Nanobody variants against a DUF3833 family protein from Sphingomonas

The target was a DUF3833 family protein from Sphingomonas, with this sequence: MRLAPAALGALVLAATPAAAAFNPVEFFRGRTHGEGTLKIIFQSTKTMSVDSEGSTEKDGTLLLKQVIHEPSKPPRVRYWRMRQTGSHSFAGTLTDAAGPVRVDVNGDEVRIRYTATNNLDFDQLLTPQGPDRVHNVMKIKRFGFTVAHYDEFIRKLD

The binder, a nanobody, started from this sequence: EVQLVESGGRLVRTGGSLRLSCAASGFTLGNYLVGWFRQAPGKEREVVAAIIVSDGSTTHASFVKGRFTISRDNAKNTVYLQMNSLKPEDTAVYYCAAEDLVEFDIGENELYWGQGTQVTVSS

Folding the sequences together gives this model.
Amino acid sequence: MRLAPAALGALVLAATPAAAAFNPVEFFRGRTHGEGTLKIIFQSTKTMSVDSEGSTEKDGTLLLKQVIHEPSKPPRVRYWRMRQTGSHSFAGTLTDAAGPVRVDVNGDEVRIRYTATNNLDFDQLLTPQGPDRVHNVMKIKRFGFTVAHYDEFIRKLD
Amino acid sequence: EVQLVESGGRLVRTGGSLRLSCAASGFTLGNYLVGWFRQAPGKEREVVAAIIVSDGSTTHASFVKGRFTISRDNAKNTVYLQMNSLKPEDTAVYYCAAEDLVEFDIGENELYWGQGTQVTVSS
């Protein structure tokens, strides 16, 4: 009479891996492809694509070539240089920028702001969508007005 | 053919008021972004205020907060800068500039500039 011990099954809880912090220098190493939409006020929405190739210079700086494809236009080429300067800080330049490129990290989000040589202000927010994908939302401003929006999904090809 | 002409710049005393005009000829400002800029001697040109002429939405630089107001008169194809509570540091050549938002191109855009009008604020 009475000897049925309840068997407690061991529940093995797999540790949830911490999400890797998004690092734009690491993400853009190698080839990436972006597809997006550009909306300029008073104009119809346009589709665009960006093909990028990133390599690492000896000092750890990412050199990123971007080839920008717009409808009915020859491709445009621009170059980023970006270096990690701390655990949550980056410094960079862009061939289209007239002055410094400001990079702000907040959690997984990376906000990049600069003034282009044509005196447009760019404000872009990169949000990871997994290890191989980034969402890029960009506001393009003239004199404090948002005159265009760009919304792009970027995927790693390598 | 396309012209922007500023007018109204003159000598005024500290605390005074002045209205600048930017009249367009050869084109209609309706789909334009128009800005007022100033350049003091030895300084870089800086934006003062801007307006999207079609809907009348405006921006103003923080250093003119509450003192300057940009406005439009579409019937006269003209944009204004009302300048109140003037200070000696407001002394500059004032320019207007316009950009056609219908023809706007991220990579290849240009501003049309006026020749400027001198504002001098005496103490």
């Amino acid at each position: 009479m009475r000897l049925a011990p309840a068997a407690l099954g061991a529940l093995v809880l797999a540790a949830t891996p911490a999400a890797a912090a998004f690092n734009p220098v690491e993400f853009f190493r190698g080839r990436t492809h972006g597809e997006g939409t550009l909306k300029i006020i008073f104009q119809s929405t346009k589709t665009m694509s960006v093909d990028s190739e990133g390599s690492t210079e000896k000092d750890g700086t990412l050199l990123l070539k971007q080839v920008i494809h717009e409808p009915s236009k020859p491709p445009r080429v621009r170059y980023w240089r970006m270096r990690q300067t701390g655990s949550h800080s980056f410094a960079g330049t862009l061939t289209d920028a007239a002055g410094p490129v400001r990079v702000d990290v907040n959690g997984d989000e990376v906000r990049i702001r600069y003034t282009a040589t044509n005196n447009l202000d760019f404000d872009q927010l990169l949000t990871p969508q997994g290890p191989d994908r980034v969402h890029n939302v960009m506001k393009i401003k003239r004199f404090g007005f948002t005159v265009a929006h760009y919304d792009e999904f970027i995927r790693k090809l390598d | 053919e396309v012209q922007l002409v500023e007018s109204g710049g003159r000598l005024v005393r500290t605390g005074g008021s002045l209205r600048l005009s930017c009249a367009a000829s050869g084109f209609t400002l309706g789909n334009y972004l128009v800005g007022w800029f100033r350049q003091a001697p030895g300084k870089e040109r800086e934006v003062v205020a801007a307006i999207i002429v079609s809907d009348g939405s405006t921006t103003h630089a923080s250093f003119v907060k509450g003192r300057f107001t940009i406005s439009r008169d579409n019937a006269k194809n003209t944009v204004y800068l009302q300048m109140n509570s003037l200070k000696p540091e407001d002394t500059a050549v004032y320019y207007c500039a316009a950009e056609d938002l219908v023809e706007f191109d991220i990579g290849e855009n240009e501003l049309y500039w006026g020749q400027g009008t001198q504002v001098t604020v005496s103490s």

All the structures and binding effects here came from computation, and none was measured.

1. The first round made G107F in the binder's CDR3, numbering sequentially along each chain. Predicted binding after this mutation was better than that of the starting design. The glycine had only grazed target N118, whereas the phenylalanine lay against target I68, E70 and R76. An aromatic ring can cover both an isoleucine and the carbon stems of charged side chains, so added burial probably explained the gain. This variant became the running best.

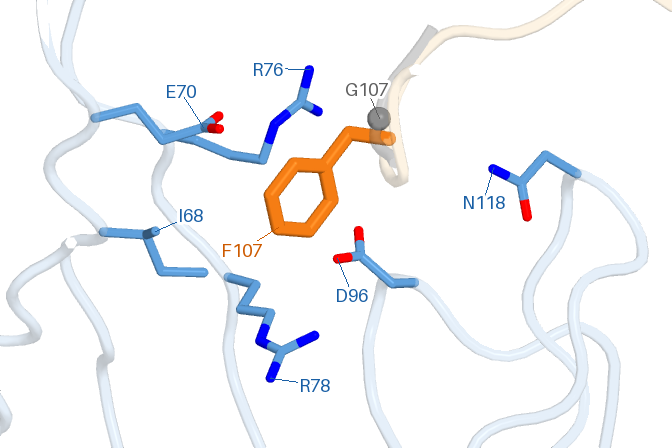
G107F, with the old side chain in gray, the new one in orange, and target residues including I68, E70 and R76 in blue. The close-ups each come from a single predicted structure, whose polar contacts are dashed; the text follows the consensus of the predictions, so the two can differ.

2. The S54Y+I106M variant was compared with the running best, and its predicted binding was judged equivalent. In CDR2, tyrosine made fuller contact with target F42 than serine had. In CDR3, methionine kept the isoleucine's contacts with target L38 and I140 and its backbone hydrogen bond to N118, while trading I40 for M48. That greasy patch on the target's strands seemed to accept either hydrophobic side chain. Neither mutation was kept.

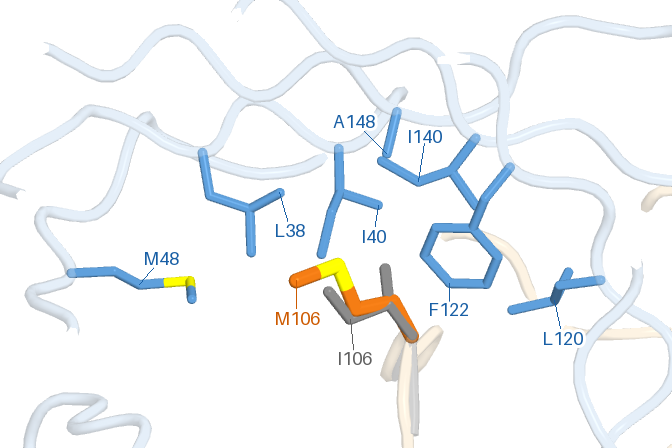
I106M among target residues including L38, I40, M48 and I140.

3. Following I51P+I52H+S54G, all in CDR2, the binder was expected to bind far less tightly than the running best. Although the proline met target F145 and binder V53 reached target I41, histidine lost the isoleucine's hold on F145. Binder T59 also let go of that ring and of the target's F143 backbone. Proline restricts a backbone and glycine loosens it, so a reshaped loop may have compounded the loss of a hydrophobic side chain. The variant was dropped.

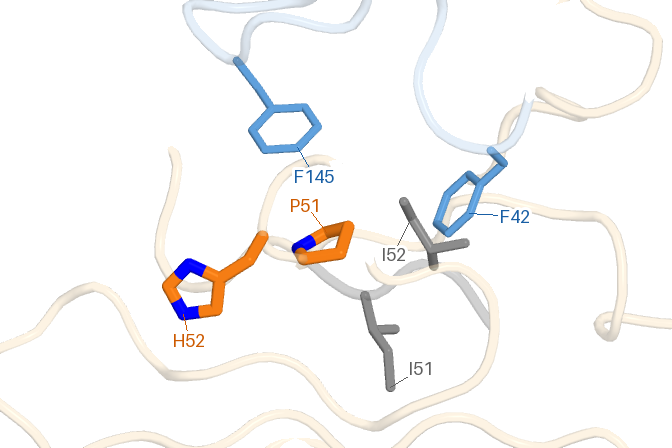
I52H and I51P near target F42 and F145, with the old binder laid onto the new pose.

4. Modelled binding after L101N+F104I+N109I was far worse than that of the running best. Asparagine at 101 gave up the leucine's contacts with target I41, F42 and V147. Residue 104 left target I40, L120 and V147 for the polar Q43, K46 and K73. The isoleucine at 109 reached target I40, and new backbone hydrogen bonds formed, but binder V102 lost its bond to target Q43 and binder D105 its salt bridge to target K73. CDR3 appeared to have slipped from its hydrophobic seat, and the set was discarded.

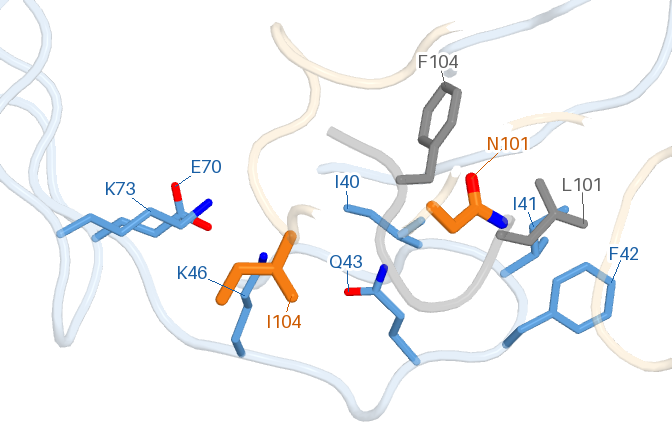
F104I and L101N with target residues including I40, F42, Q43 and K46, the old binder overlaid on the new pose.

5. The T58M+T59I variant was weighed against the running best, and its computed binding came out about the same. Position 58 stayed at the fringe of target F145. Isoleucine at 59, having no hydroxyl, lost the threonine's hydrogen bond to the target's F143 backbone, but rested against G144 and F145. Binder I52 and S57 gained contacts with target F42 and F145, respectively. Gains and losses may have cancelled, and the running best stood.

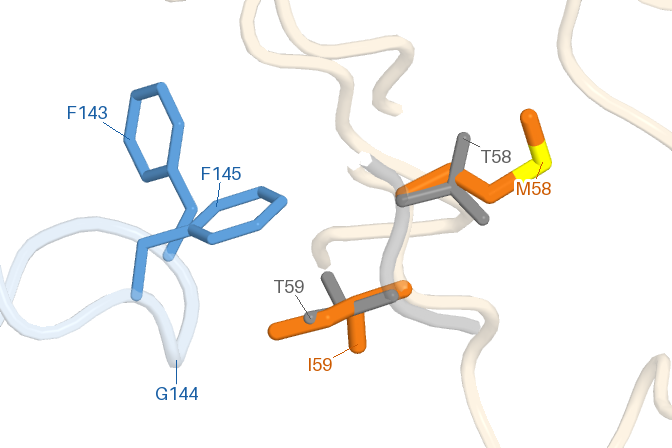
T59I and T58M beside target F143, G144 and F145.

6. With G35S+I51L+E110N, the binder was predicted to bind more tightly than the running best. Serine at 35, in CDR1, met target F143, which glycine had hardly reached. Position 51 still only skimmed target F145, and 110 had no stable partner before or after. Elsewhere, binder T59 gained contact with target G144, and binder E108 formed a backbone hydrogen bond to target N118. These modest changes did not single out a cause. All three mutations were carried forward.

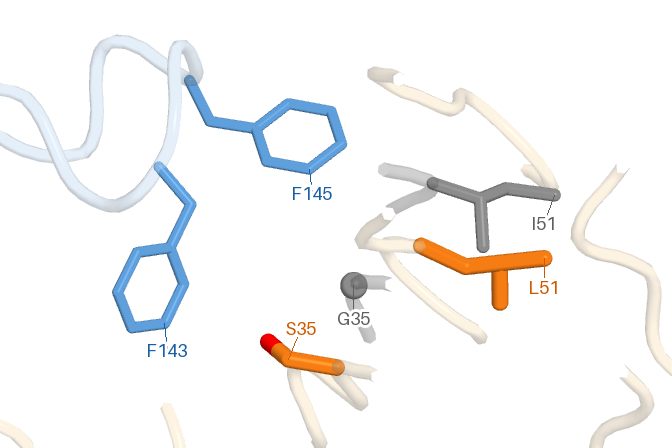
G35S and I51L with target F143 and F145.

7. Predicted binding after L101T was far worse than that of the running best. Leucine had spanned target I41 and F42. Threonine kept F42 and the backbone hydrogen bond to target Q43 but lost I41, and binder N31 came away from F42. Threonine is shorter, more polar and branched close to the backbone, so this target loop probably needed the leucine's hydrophobic reach. Leucine stayed.

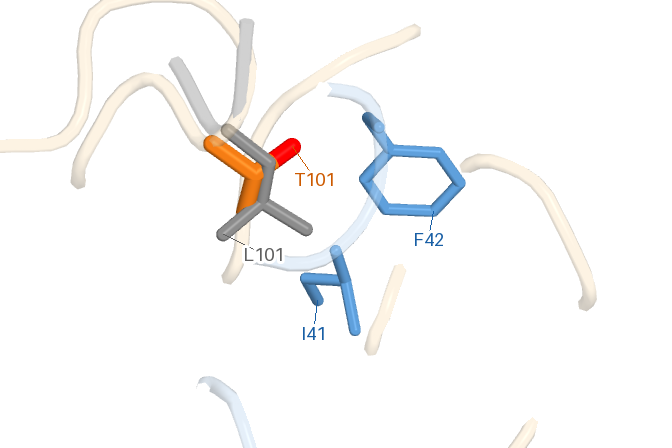
L101T beside target I41 and F42.

8. The L33G+F104Y variant was set against the running best, and its modelled binding was judged worse. In CDR1, leucine had touched target R142, F143 and F145, and glycine held none of them. Binder N31 also lost target F42. Tyrosine at 104 preserved the phenylalanine's contacts with target I40, L120 and V147. The missing leucine was thus the likelier cause, though a cost for placing a hydroxyl among hydrophobic residues could not be excluded. Both mutations were dropped.

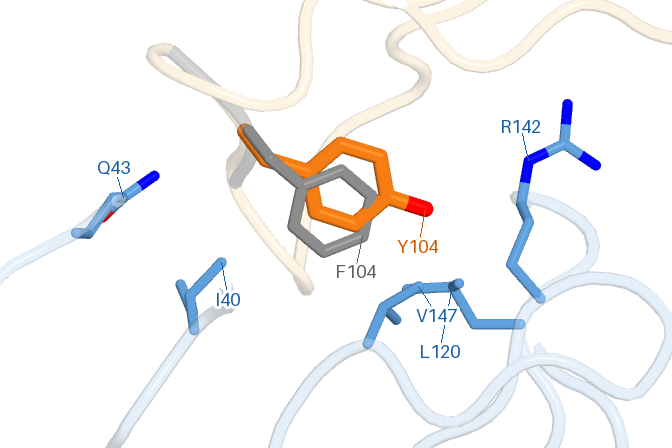
F104Y among target residues including I40, L120 and V147.

9. Following L51I, the binder was expected to bind about as tightly as the running best. Both isomers made only glancing contact with target F145 from CDR2. Because this mutation undid one part of round 6 in isolation, it suggested that I51L had contributed little to that gain. The running best kept its leucine.

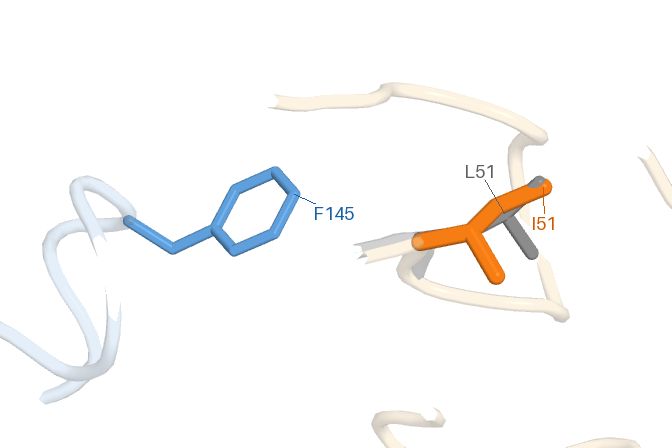
L51I near target F145.

10. Computed binding after L33Y+E99K+N109H was far worse than that of the running best. Binder E99 had formed a salt bridge with target R142, whereas lysine, sharing the arginine's charge, found no lasting partner. Tyrosine at 33 retained target R142 but lost F143 and F145. Histidine at 109 gained a hydrogen bond to the target's N118 backbone, apparently too little to offset the charge reversal and the lost hydrophobic contacts. None of the mutations was kept.

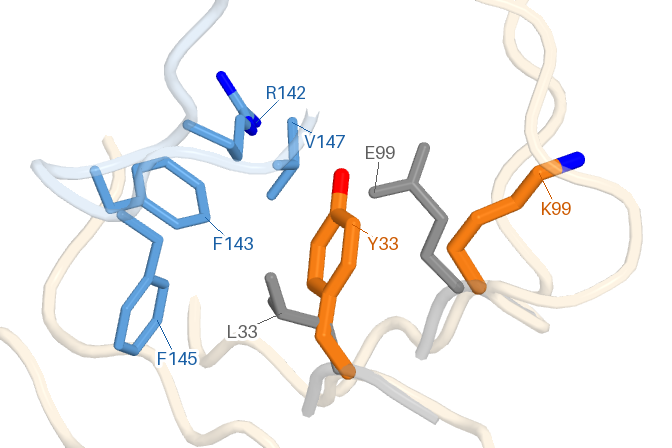
L33Y and E99K with target R142, F143, F145 and V147.

11. The S54R+F107M+N109T variant was assessed against the running best, and its predicted binding was equivalent. Arginine at 54 stayed against target F42. Methionine at 107 held target R76 but not M48 or I68, and binder E108 lost its salt bridge to R76. In return, threonine at 109 hydrogen-bonded to the target's N118 backbone, and binder D105 no longer sat near the like charge of target E70. These changes plausibly balanced, leaving the running best in place.

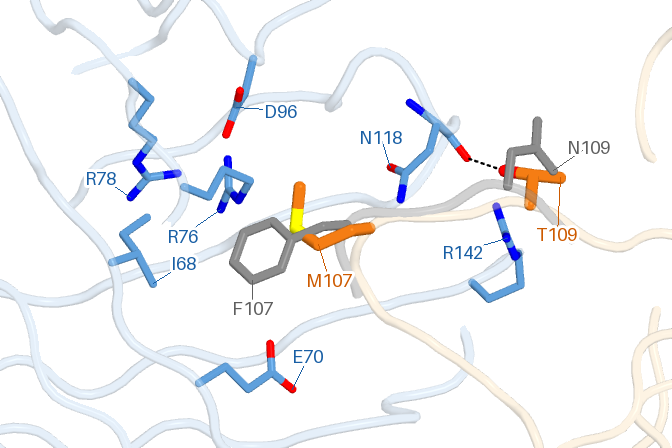
F107M and N109T with target residues including I68, E70, R76 and N118.

12. With T59Y+F104I, the binder was predicted to bind less tightly than the running best. Tyrosine at 59 lay against target F143 and F145 but lacked the threonine's hydrogen bond. Isoleucine at 104 kept target I40 while losing L120 and V147. Since round 5 had given up the same hydrogen bond at no net cost, suspicion fell mainly on the loss of the broad ring at 104, though neither mutation was tested alone. The pair was set aside.

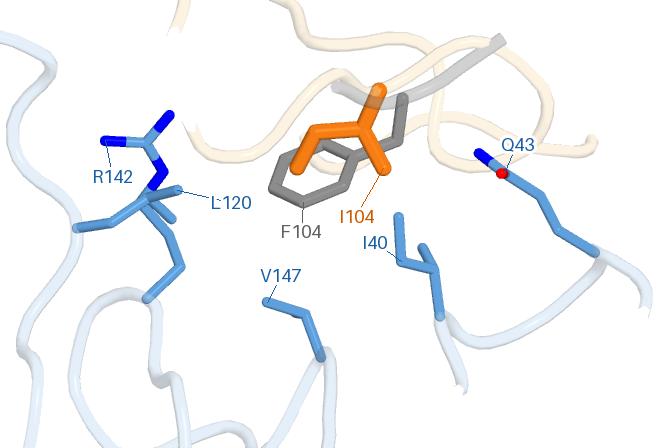
F104I with target residues including I40, Q43, L120 and V147.

13. Modelled binding after D105W was on par with that of the running best. This CDR3 aspartate had formed salt bridges with target K73 and R76 while sitting near the negative E70. Tryptophan spread over target L38, I40, K46, M48, E70, P71 and K73, and hydrogen-bonded to E70. Binder E108 switched its salt bridge from target R76 to K73. The much wider contact perhaps only repaid the lost charge pairs, and aspartate stayed.

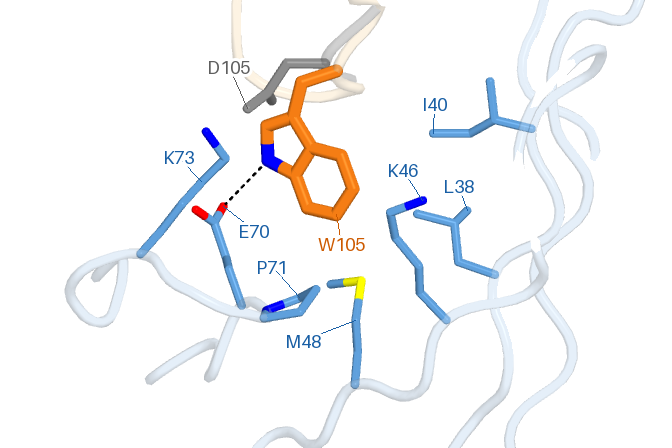
D105W among target residues including L38, M48, E70 and K73.

14. The E99Y+V102L+E103I variant was compared with the running best, and its computed binding was judged far worse. Tyrosine at 99 still touched target R142 but could not form the salt bridge, and binder E108 lost its own bridge to target R76. Leucine at 102 added contact with target F42, while 103 remained at the edge of target Q43. Together with round 10, this pointed to a need for negative charge at 99, although both rounds included other mutations. The variant was discarded.

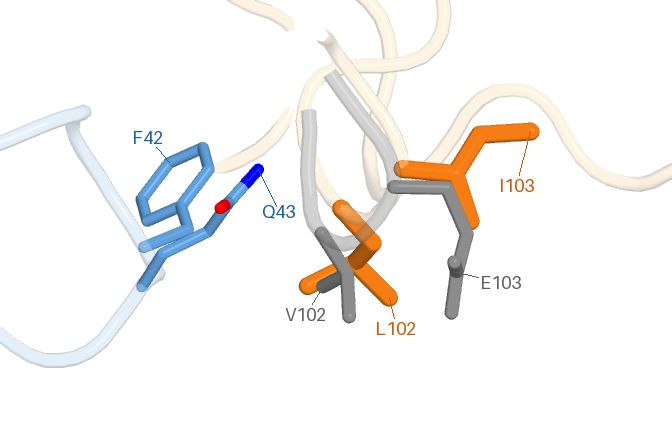
V102L and E103I beside target F42 and Q43.

15. Following I52L+V102P+L111A, the binder was expected to hold the target about as tightly as the running best did. Leucine at 52 preserved the contact with target F145. Proline at 102 kept the backbone hydrogen bond to target Q43 and added contact with F42. Alanine at 111 fell short of target F143, which binder L33 also lost. The gain on one target loop may have offset the losses on the other, and nothing was carried forward.

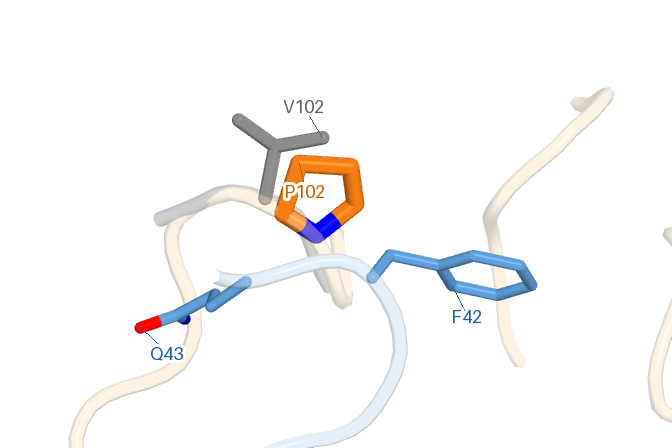
V102P beside target F42 and Q43.

16. Predicted binding after S35G+L111V was better than that of the running best. Restoring glycine at 35 reduced its contact with target F143, but valine at 111 touched both target R142 and F143, where leucine had met only F143. Binder A97 reached F143 too, binder L101 regained target V147, and binder E108 made a backbone hydrogen bond to target R142. CDR2 gave up some contacts, including the hydrogen bond from T59. The smaller side chains may together have let CDR3 settle closer, and both mutations were kept.

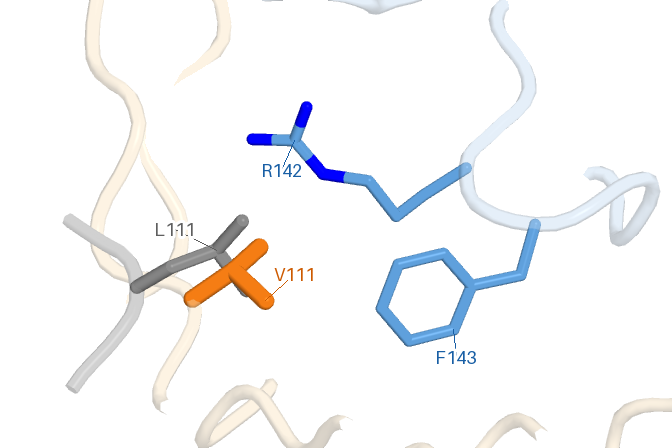
L111V beside target R142 and F143.

17. The A50G variant was weighed against the running best, and its modelled binding came out worse. The alanine's methyl group, in CDR2, had rested against target F143, while glycine only brushed F143 and F145. Binder V102 gained contact with target F42, but a small gap beside the F143 ring, or a looser backbone, probably cost more. Alanine stayed.

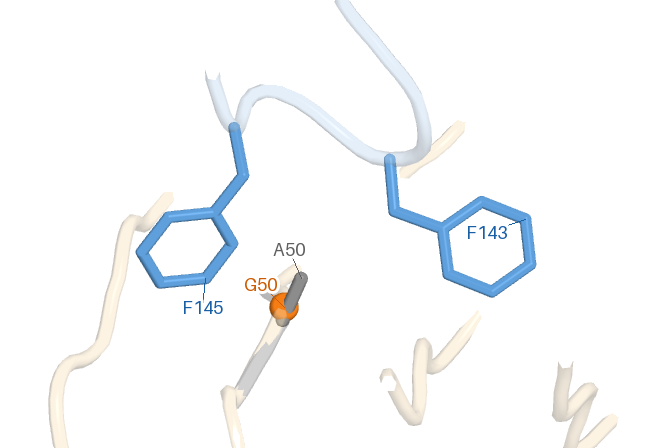
A50G near target F143 and F145.

The best design overall came from round 16 and differed from the start by I51L+G107F+E110N+L111V. It was predicted to bind far better than the starting design, and its interface was modelled with confidence. Its sequence was: EVQLVESGGRLVRTGGSLRLSCAASGFTLGNYLVGWFRQAPGKEREVVAALIVSDGSTTHASFVKGRFTISRDNAKNTVYLQMNSLKPEDTAVYYCAAEDLVEFDIFENNVYWGQGTQVTVSS

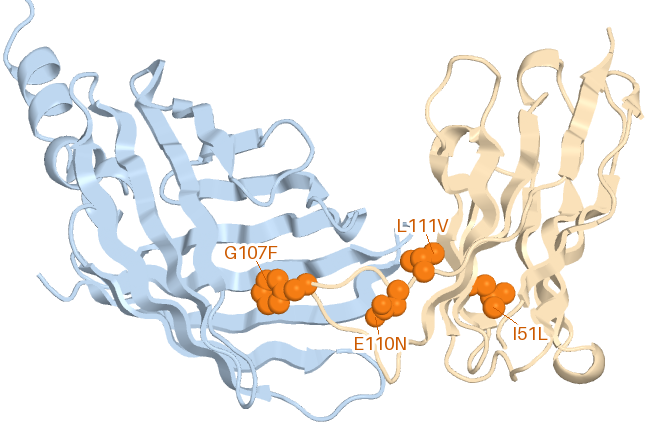
The whole final complex, with the target in pale blue, the binder in pale orange, and side chains that differ from the start as orange spheres.

So what did this target want from a binder? The predictions favored a close hydrophobic fit around target F143, supplied by binder L33, F37, V47, A50, A97 and V111, with binder L33, I52 and T59 covering target F145. They also favored an acidic side chain at binder 99, opposite target R142.

Along CDR3, the predictions favored leucine at 101 against the target's F42 loop, phenylalanine at 104 over target I40, L120 and V147, and isoleucine or methionine at 106. At 107 they preferred a large hydrophobic residue to glycine, the only gain traced to a single mutation. Backbone hydrogen bonds to target Q43, N118 and R142 accompanied this fit.

The changes to avoid were clearest for threonine at binder 101 and glycine at 50, each of which weakened predicted binding alone. Combinations that removed the binder's E99 charge, L33 side chain or F104 ring, or put proline and histidine at 51 and 52, also fared poorly. Binder positions 54, 58, 102 and 105 appeared more tolerant, but extra bulk there brought no predicted gain.